Biochemist: The target is a Flavobacterium tail tube protein: MKQLTLQEAMNFLPLVTNGNGVALNGSFKAKSKVLYIAGLGADLAANNNNIIIQDTKKKIGLTNFDGGNKLNKGRSILITGMRILWDTTVDVTPLTALWKGEAPAAFKNGEFKVGTLAAGDLFESPINPFAKYNAATSVEDEIKPVVPFMIPEDVEFYIQLIPAAAAAVDQAYRIEFDCIEFTAANKA

The starting design is a 66-residue minibinder: SRLDYEAALRYVEERVGGAETLEEFQSAYAKAVIEYFSDNDLPLGDYREEFIRRSMRRFPRWFREQ

Folding the sequences together gives this model.
């Protein structure tokens, strides 16, 4: 069974300092959140397989990410778990989806990445581990824990769903991130 | 105020006890540590190394000596 050394644990906990070196020696606030973003697979090619772009705006049912693909100075997000939900119902939109689908083959055989322009991929996985809805139990996949990684303040980040083949219409996705949002501010 | 290490370790222990894989432990451990320090207005950076050293003794399943 794999175990952590002191240095490995020190390395993974320094991720709670935001990427501009704000030390957790001072005041910070941390809030648990589930961040989400949903869309249509057919739209990904126009944005180079990025599900979040500079112009992405917060909208109920589509995403609660705000500020596009760059967190404001003083905000950072520690990702601790994630899941991807799918719906292939005819004429589906992210707002009408019931999320009772399996990933289509184009995505099931593809890749999922989160990273920054500065550091490259912080997380990389085949999509297949995130591809299922269990129809027999009518239970969505639970959010899967991951080794935590930080999206730091004030740098461009990406979240990519990279299909193995061109995505068809009627392929909706929703990514949910279990996370902790940090606000690095002095307390009054 | 100063960190009460035993209280913090109990808080973390209650939240990592269900972990079956290293990834589950790391996720739950980080969340629990950060939540405790934030909720108690404690400066994590000042305590991080010592807290991890005590965690290594408390959770020997998940940590090893160098």
């Amino acid at each position: 069974m794999k175990q952590l050394t002191l240095q490995e644990a020190m390395n993974f906990l320094p991720l709670v300092t935001n990427g501009n070196g704000v030390a957790l020696n001072g005041s910070f606030k941390a809030k648990s959140k589930v961040l989400y973003i949903a869309g249509l697979g057919a739209d990904l090619a126009a944005n180079n397989n990025n599900i979040i772009i500079q112009d992405t705006k917060k909208k109920i049912g589509l995403t609660n990410f705000d500020g596009g693909n760059k967190l404001n100075k003083g905000r950072s997000i520690l990702i601790t778990g994630m899941r991807i939900l799918w719906d292939t119902t005819v004429d589906v939109t992210p707002l009408t989806a019931l999320w009772k689908g399996e990933a289509p083959a184009a995505f099931k055989n593809g890749e999922f990445k989160v990273g920054t322009l500065a550091a490259g991929d912080l997380f990389e996985s085949p999509i297949n581990p995130f591809a299922k809805y269990n129809a027999a139990t009518s239970v969505e996949d639970e959010i899967k824990p991951v080794v935590p990684f930080m999206i730091p303040e004030d740098v461009e980040f990406y979240i990519q769903l990279i299909p193995a083949a061109a995505a068809a219409v009627d392929q909706a996705y929703r990514i949910e991130f279990d996370c902790i949002e940090f606000t690095a501010a002095n307390k009054a | 105020s100063r960190l009460d290490y035993e209280a913090a370790l109990r808080y973390v222990e209650e939240r990592v006890g269900g972990a079956e894989t290293l990834e589950e432990f790391q996720s739950a451990y980080a969340k629990a540590v950060i939540e405790y320090f934030s909720d108690n207005d404690l400066p994590l950076g000042d305590y991080r190394e010592e807290f991890i050293r005590r965690s290594m003794r408390r959770f020997p399943r998940w940590f090893r000596e160098q």

Where does it sit?

Structural biologist: Its second helix crosses target strands bearing Phe28, Thr80 and Ile180 and the Pro145–Pro148 loop. Its third helix meets the target's Leu6–Phe12 helix, and its tail follows the target's N-terminus. All structures and outcomes here come from computer prediction, with nothing measured.

Biochemist: I'll name binder residues first, then their target partners. Round one makes A30R and L44A. Ala30 rests against Phe12 and Pro148, and Leu44 against Phe28. How does predicted affinity compare with the start?

Structural biologist: It falls far short, and the model cannot place the binder reliably. Arginine may crowd a nonpolar pocket while alanine gives up packing, but their effects can't be separated.

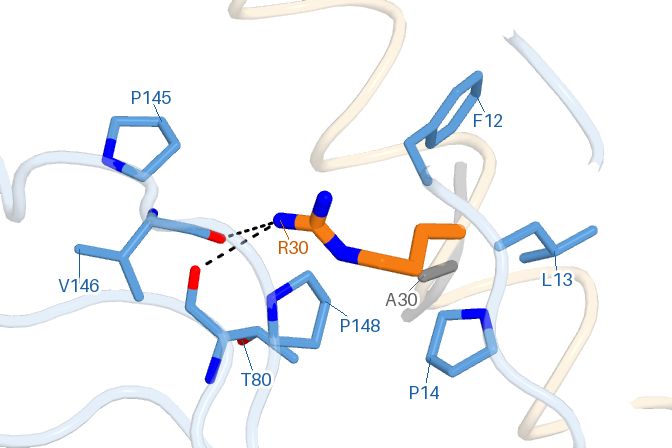
A30R near target Phe12 and Pro148, with the old side chain gray, the new one orange and target residues blue. Only one of the repeated predictions is pictured each time, with dashes for its possible hydrogen bonds; a bond that most other predictions lack is treated as absent in the text.

Biochemist: Suppose M56L and F63I were present. Met56 touches Leu6, while Phe63 contacts Leu4 and Ala9 and hydrogen-bonds through its backbone to Gln3. Would we expect a poorer binder?

Structural biologist: No, about as good, so the start remains the current lead. Leu56 has no lasting contact and Ile63 only grazes the target, suggesting the original contacts are dispensable.

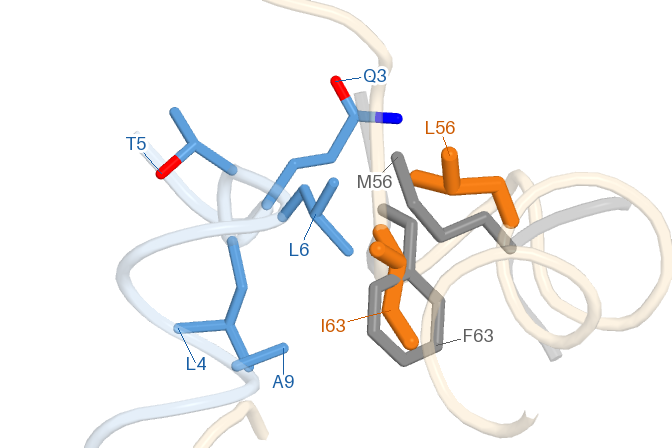
F63I and M56L beside target Gln3, Leu4, Leu6 and Ala9.

Biochemist: Do L44D and R48M impair predicted binding? Leu44 meets Phe28, and Arg48 lies along Met10, Leu13 and Pro14 from the third helix.

Structural biologist: Yes, it is impaired. Asp44 disengages, Met48 moves to Leu15, and binder Ser38 loses its hydrogen bond to target Ala30. A charge probably suits the Phe28 surface poorly, though either replacement could be responsible.

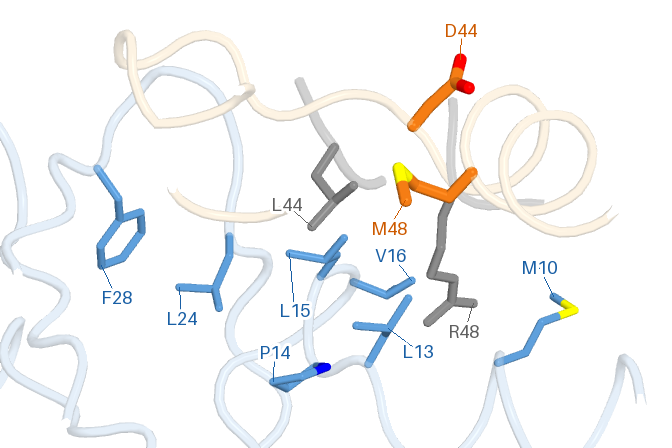
R48M and L44D near target Met10, Leu13, Leu15 and Phe28.

Biochemist: Ser38, on the second helix, touches Phe28 and hydrogen-bonds to Ala30's backbone. Is S38N predicted to help, or is it a liability?

Structural biologist: It improves predicted binding and becomes the current lead. Asn38 keeps both interactions and also packs against target Ala30. Its longer amide probably fits this strand more snugly.

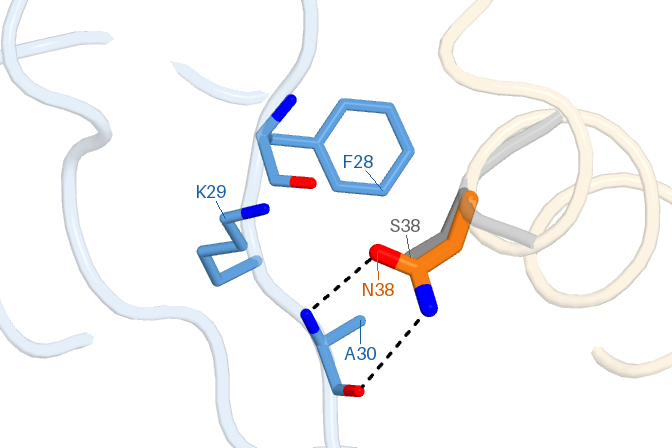
S38N beside target Phe28, Lys29 and Ala30.

Biochemist: Next come E35L and R48L. Glu35 has no stable partner. Arg48 now touches Met10, Leu13 and Leu15, hydrogen-bonding to the first two's backbones. Is this a predicted improvement?

Structural biologist: Yes, and both carry forward. Leu35 reaches Ile180, while Leu48 lies against Met10, Leu13 and Pro14. Extra nonpolar packing may outweigh the lost hydrogen bonds, but neither replacement can be credited alone.

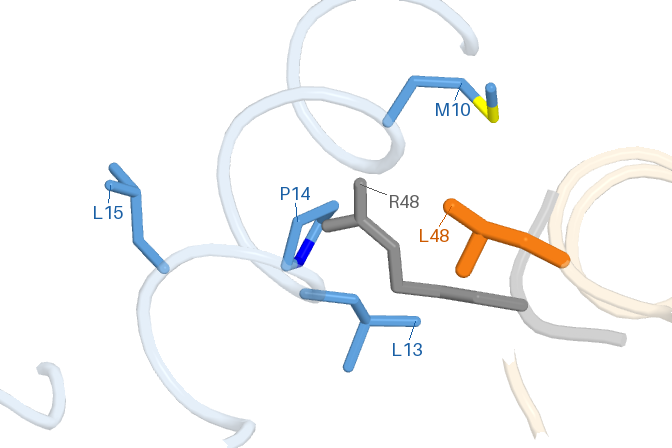
R48L beside target Met10, Leu13, Pro14 and Leu15.

Biochemist: Gln26 contacts Leu4, Phe12 and Val147, and Ile52 contacts Leu6, Ala9, Met10 and Leu13. How does Q26K with I52Y compare in predicted affinity?

Structural biologist: It falls short of the current lead. Lys26 loses Leu4, Tyr52 keeps only Ala9, and the binder shifts. The ring may be too bulky against the target helix, and lysine brings charge to a greasy patch.

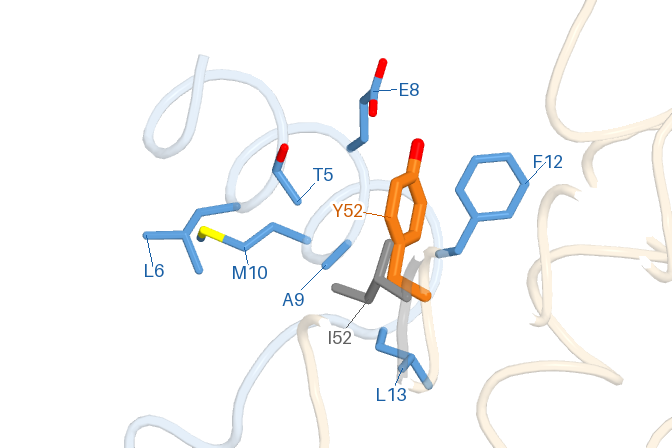
I52Y beside target Leu6, Ala9, Met10 and Leu13.

Biochemist: Suppose we had N38D and P60E. Asn38 touches Lys29 and Ala30, keeping its hydrogen bond, and Pro60's backbone bonds to Gln3. Would modelled binding be poorer?

Structural biologist: Yes, far poorer, with no dependable placement. Aspartate lacks asparagine's hydrogen-bond donor, and losing proline may loosen the tail. Either could matter.

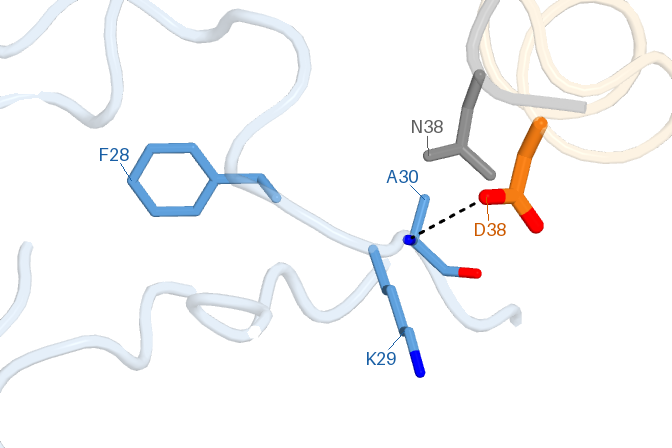
N38D beside target Phe28, Lys29 and Ala30.

Biochemist: L35E and N38S restore starting residues where Leu35 meets Ile180 and Asn38 meets Lys29 and Ala30. Do they impair predicted binding?

Structural biologist: Yes, so the current lead stays. Glu35 hydrogen-bonds to Ser32 and Ser38 to Ala30's backbone, but the packing goes. Those bonds apparently don't compensate, consistent with asparagine's earlier advantage.

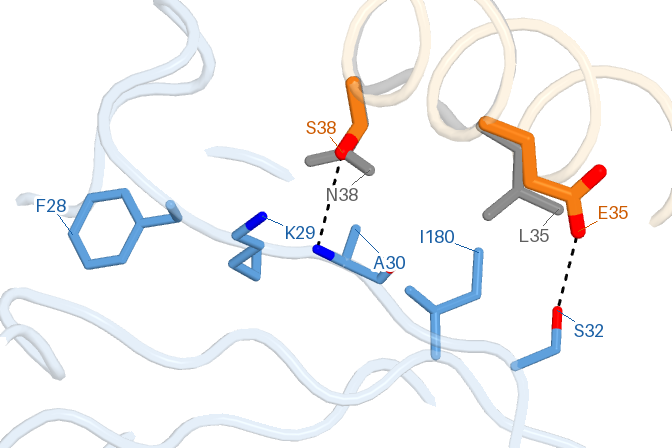
N38S and L35E near target Lys29, Ala30, Ser32 and Ile180.

Biochemist: Tyr29 touches Leu13, and Glu49, on the third helix, touches Met10. Do Y29F and E49F improve modelled binding, or are they a liability?

Structural biologist: The pair is a predicted liability. Phe29 keeps Leu13 and Phe49 adds Leu6, but binder Ile52 and Arg53 lose Leu6. The new ring may displace its neighbors.

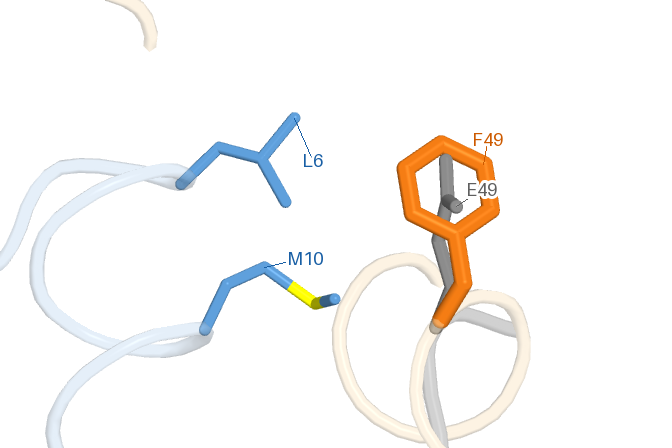
E49F beside target Leu6 and Met10.

Biochemist: Glu23 touches Val147, and Glu49 still meets Met10. Is E23M with E49Y a predicted improvement?

Structural biologist: No, a step backward. Met23 moves to Pro145 and Val146, and Tyr49 touches Leu6 and Met10. The contacts don't explain it, though both losing pairs with a ring at binder position 49 cast suspicion there.

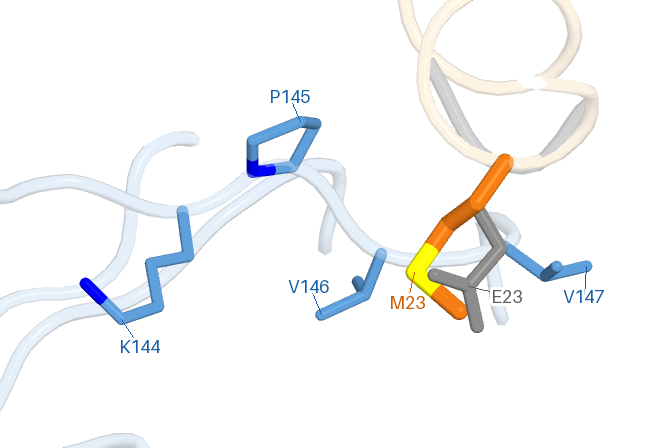
E23M beside target Pro145, Val146 and Val147.

Biochemist: Gln26 sits against Leu4, Phe12 and Val147, while the terminal Gln66 only brushes Thr5. How does Q26A with Q66D compare in predicted affinity?

Structural biologist: It outperforms the current lead and replaces it. Ala26 keeps Phe12 and Val147, Asp66 skims Thr5 and Leu6, and binder Ser27 gains packing against Thr80. A smaller side chain may let the helix settle closer, though Asp66 could contribute.

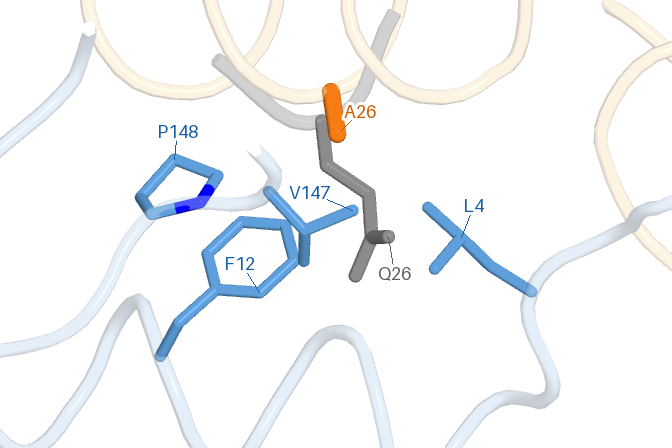
Q26A near target Leu4, Phe12 and Val147.

Biochemist: Suppose S27V and I52M were present. Ser27 hydrogen-bonds to Thr80's backbone and touches Pro145, while Ile52 meets Leu6, Ala9 and Met10. Would we expect a poorer binder?

Structural biologist: Yes, a far poorer one. Met52 keeps those contacts and adds Leu13, but Val27 has no hydroxyl for the bond, and binder Lys31 loses its salt bridge to Asp178. That suggests disrupted polar anchoring, without clearing methionine.

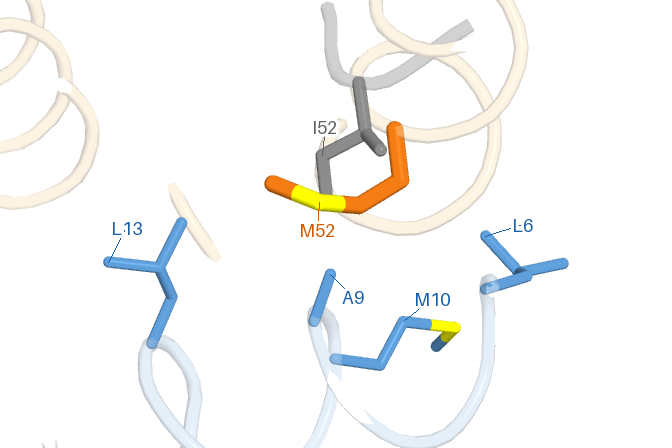
I52M beside target Leu6, Ala9, Met10 and Leu13.

Biochemist: Do S27P and R64N impair predicted binding? Ser27 bonds to Thr80, while Arg64, in the tail, touches Gln3 and Thr5 and pairs backbones with Leu4.

Structural biologist: Yes, they do. Asn64 keeps the pairing but loses Thr5. Pro27 touches Thr80, Val146 and Pro148 without the hydrogen bond, again implicating the missing hydroxyl, and proline may also strain the helix.

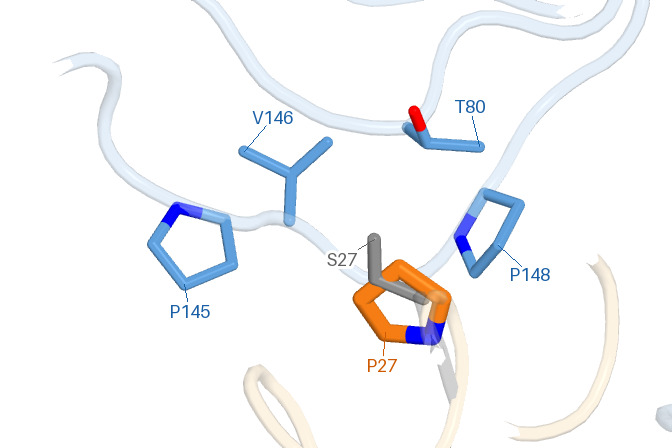
S27P near target Thr80, Pro145, Val146 and Pro148.

Biochemist: Val33 just grazes Leu13, and Leu48 rests against it. Are V33H and L48R predicted to help, or to be a liability?

Structural biologist: They improve predicted binding, giving a new current lead. His33 remains peripheral, while Arg48 spans Met10 and Leu13, and binder Leu44 gains Leu13. Arginine's reach may help, but opposite replacements at this position have each won in company, so no preference is established.

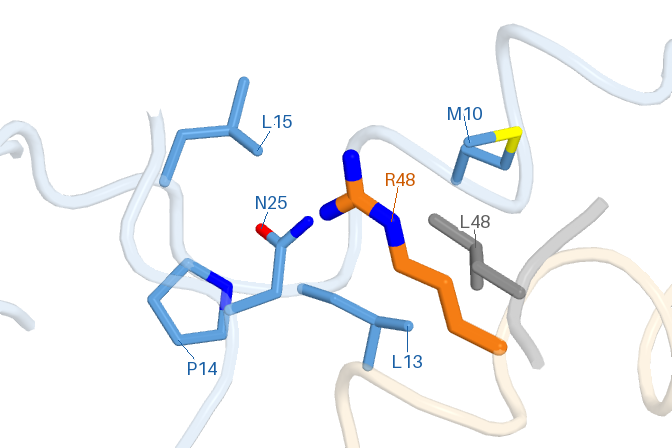
L48R beside target Met10, Leu13 and Pro14.

Biochemist: Leu35 now only skims Ala30, Ser32 and Ile180. Arg61 touches Met1, and its backbone bonds to Gln3. Is L35Y with R61M a predicted improvement?

Structural biologist: No, it's on par, and isn't kept. Tyr35 packs against Ile180, while Met61 loses Met1 but retains the backbone bond. The changes may offset each other, or both matter little.

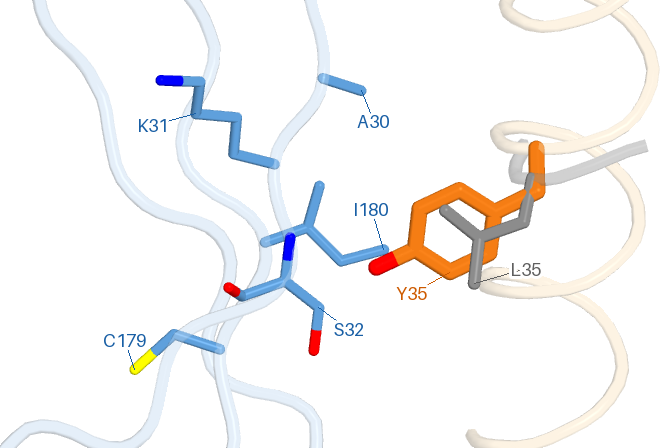
L35Y near target Ala30, Ser32 and Ile180.

Biochemist: Which design is best overall?

Structural biologist: The current lead, carrying Q26A, V33H, E35L, S38N and Q66D, with Arg48 restored. It has a confidently modelled interface and far better predicted binding than the start: SRLDYEAALRYVEERVGGAETLEEFASAYAKAHILYFNDNDLPLGDYREEFIRRSMRRFPRWFRED

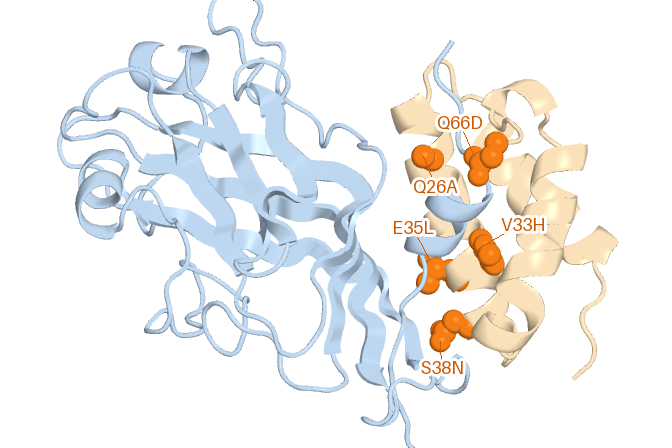
The final complex, with the target pale blue, the binder pale orange and side chains differing from the start as orange spheres.

Biochemist: What does this target want from a binder?

Structural biologist: The predictions favor small binder residues, Ala26 and Ala30, facing the target's Leu4, Phe12 and Val147 patch. Binder Ile34 covers Ile180 and Phe182, Leu44 meets Leu13, and Ile52 fits the target helix. Polar anchors complete the interface: binder Ser27 to Thr80, Lys31 to Asp178, Asn38 to target Ala30, and the tail's backbone to Gln3 and Leu4.

Asn38 is the only gain shown in isolation. Binder position 35 accepts leucine or tyrosine, and position 48 leucine or arginine. With the caution that these came in pairs, the predictions disfavor long charged side chains at binder positions 26 and 30, aspartate at 38 or 44, rings at 49 or 52, and losing the hydroxyl at 27.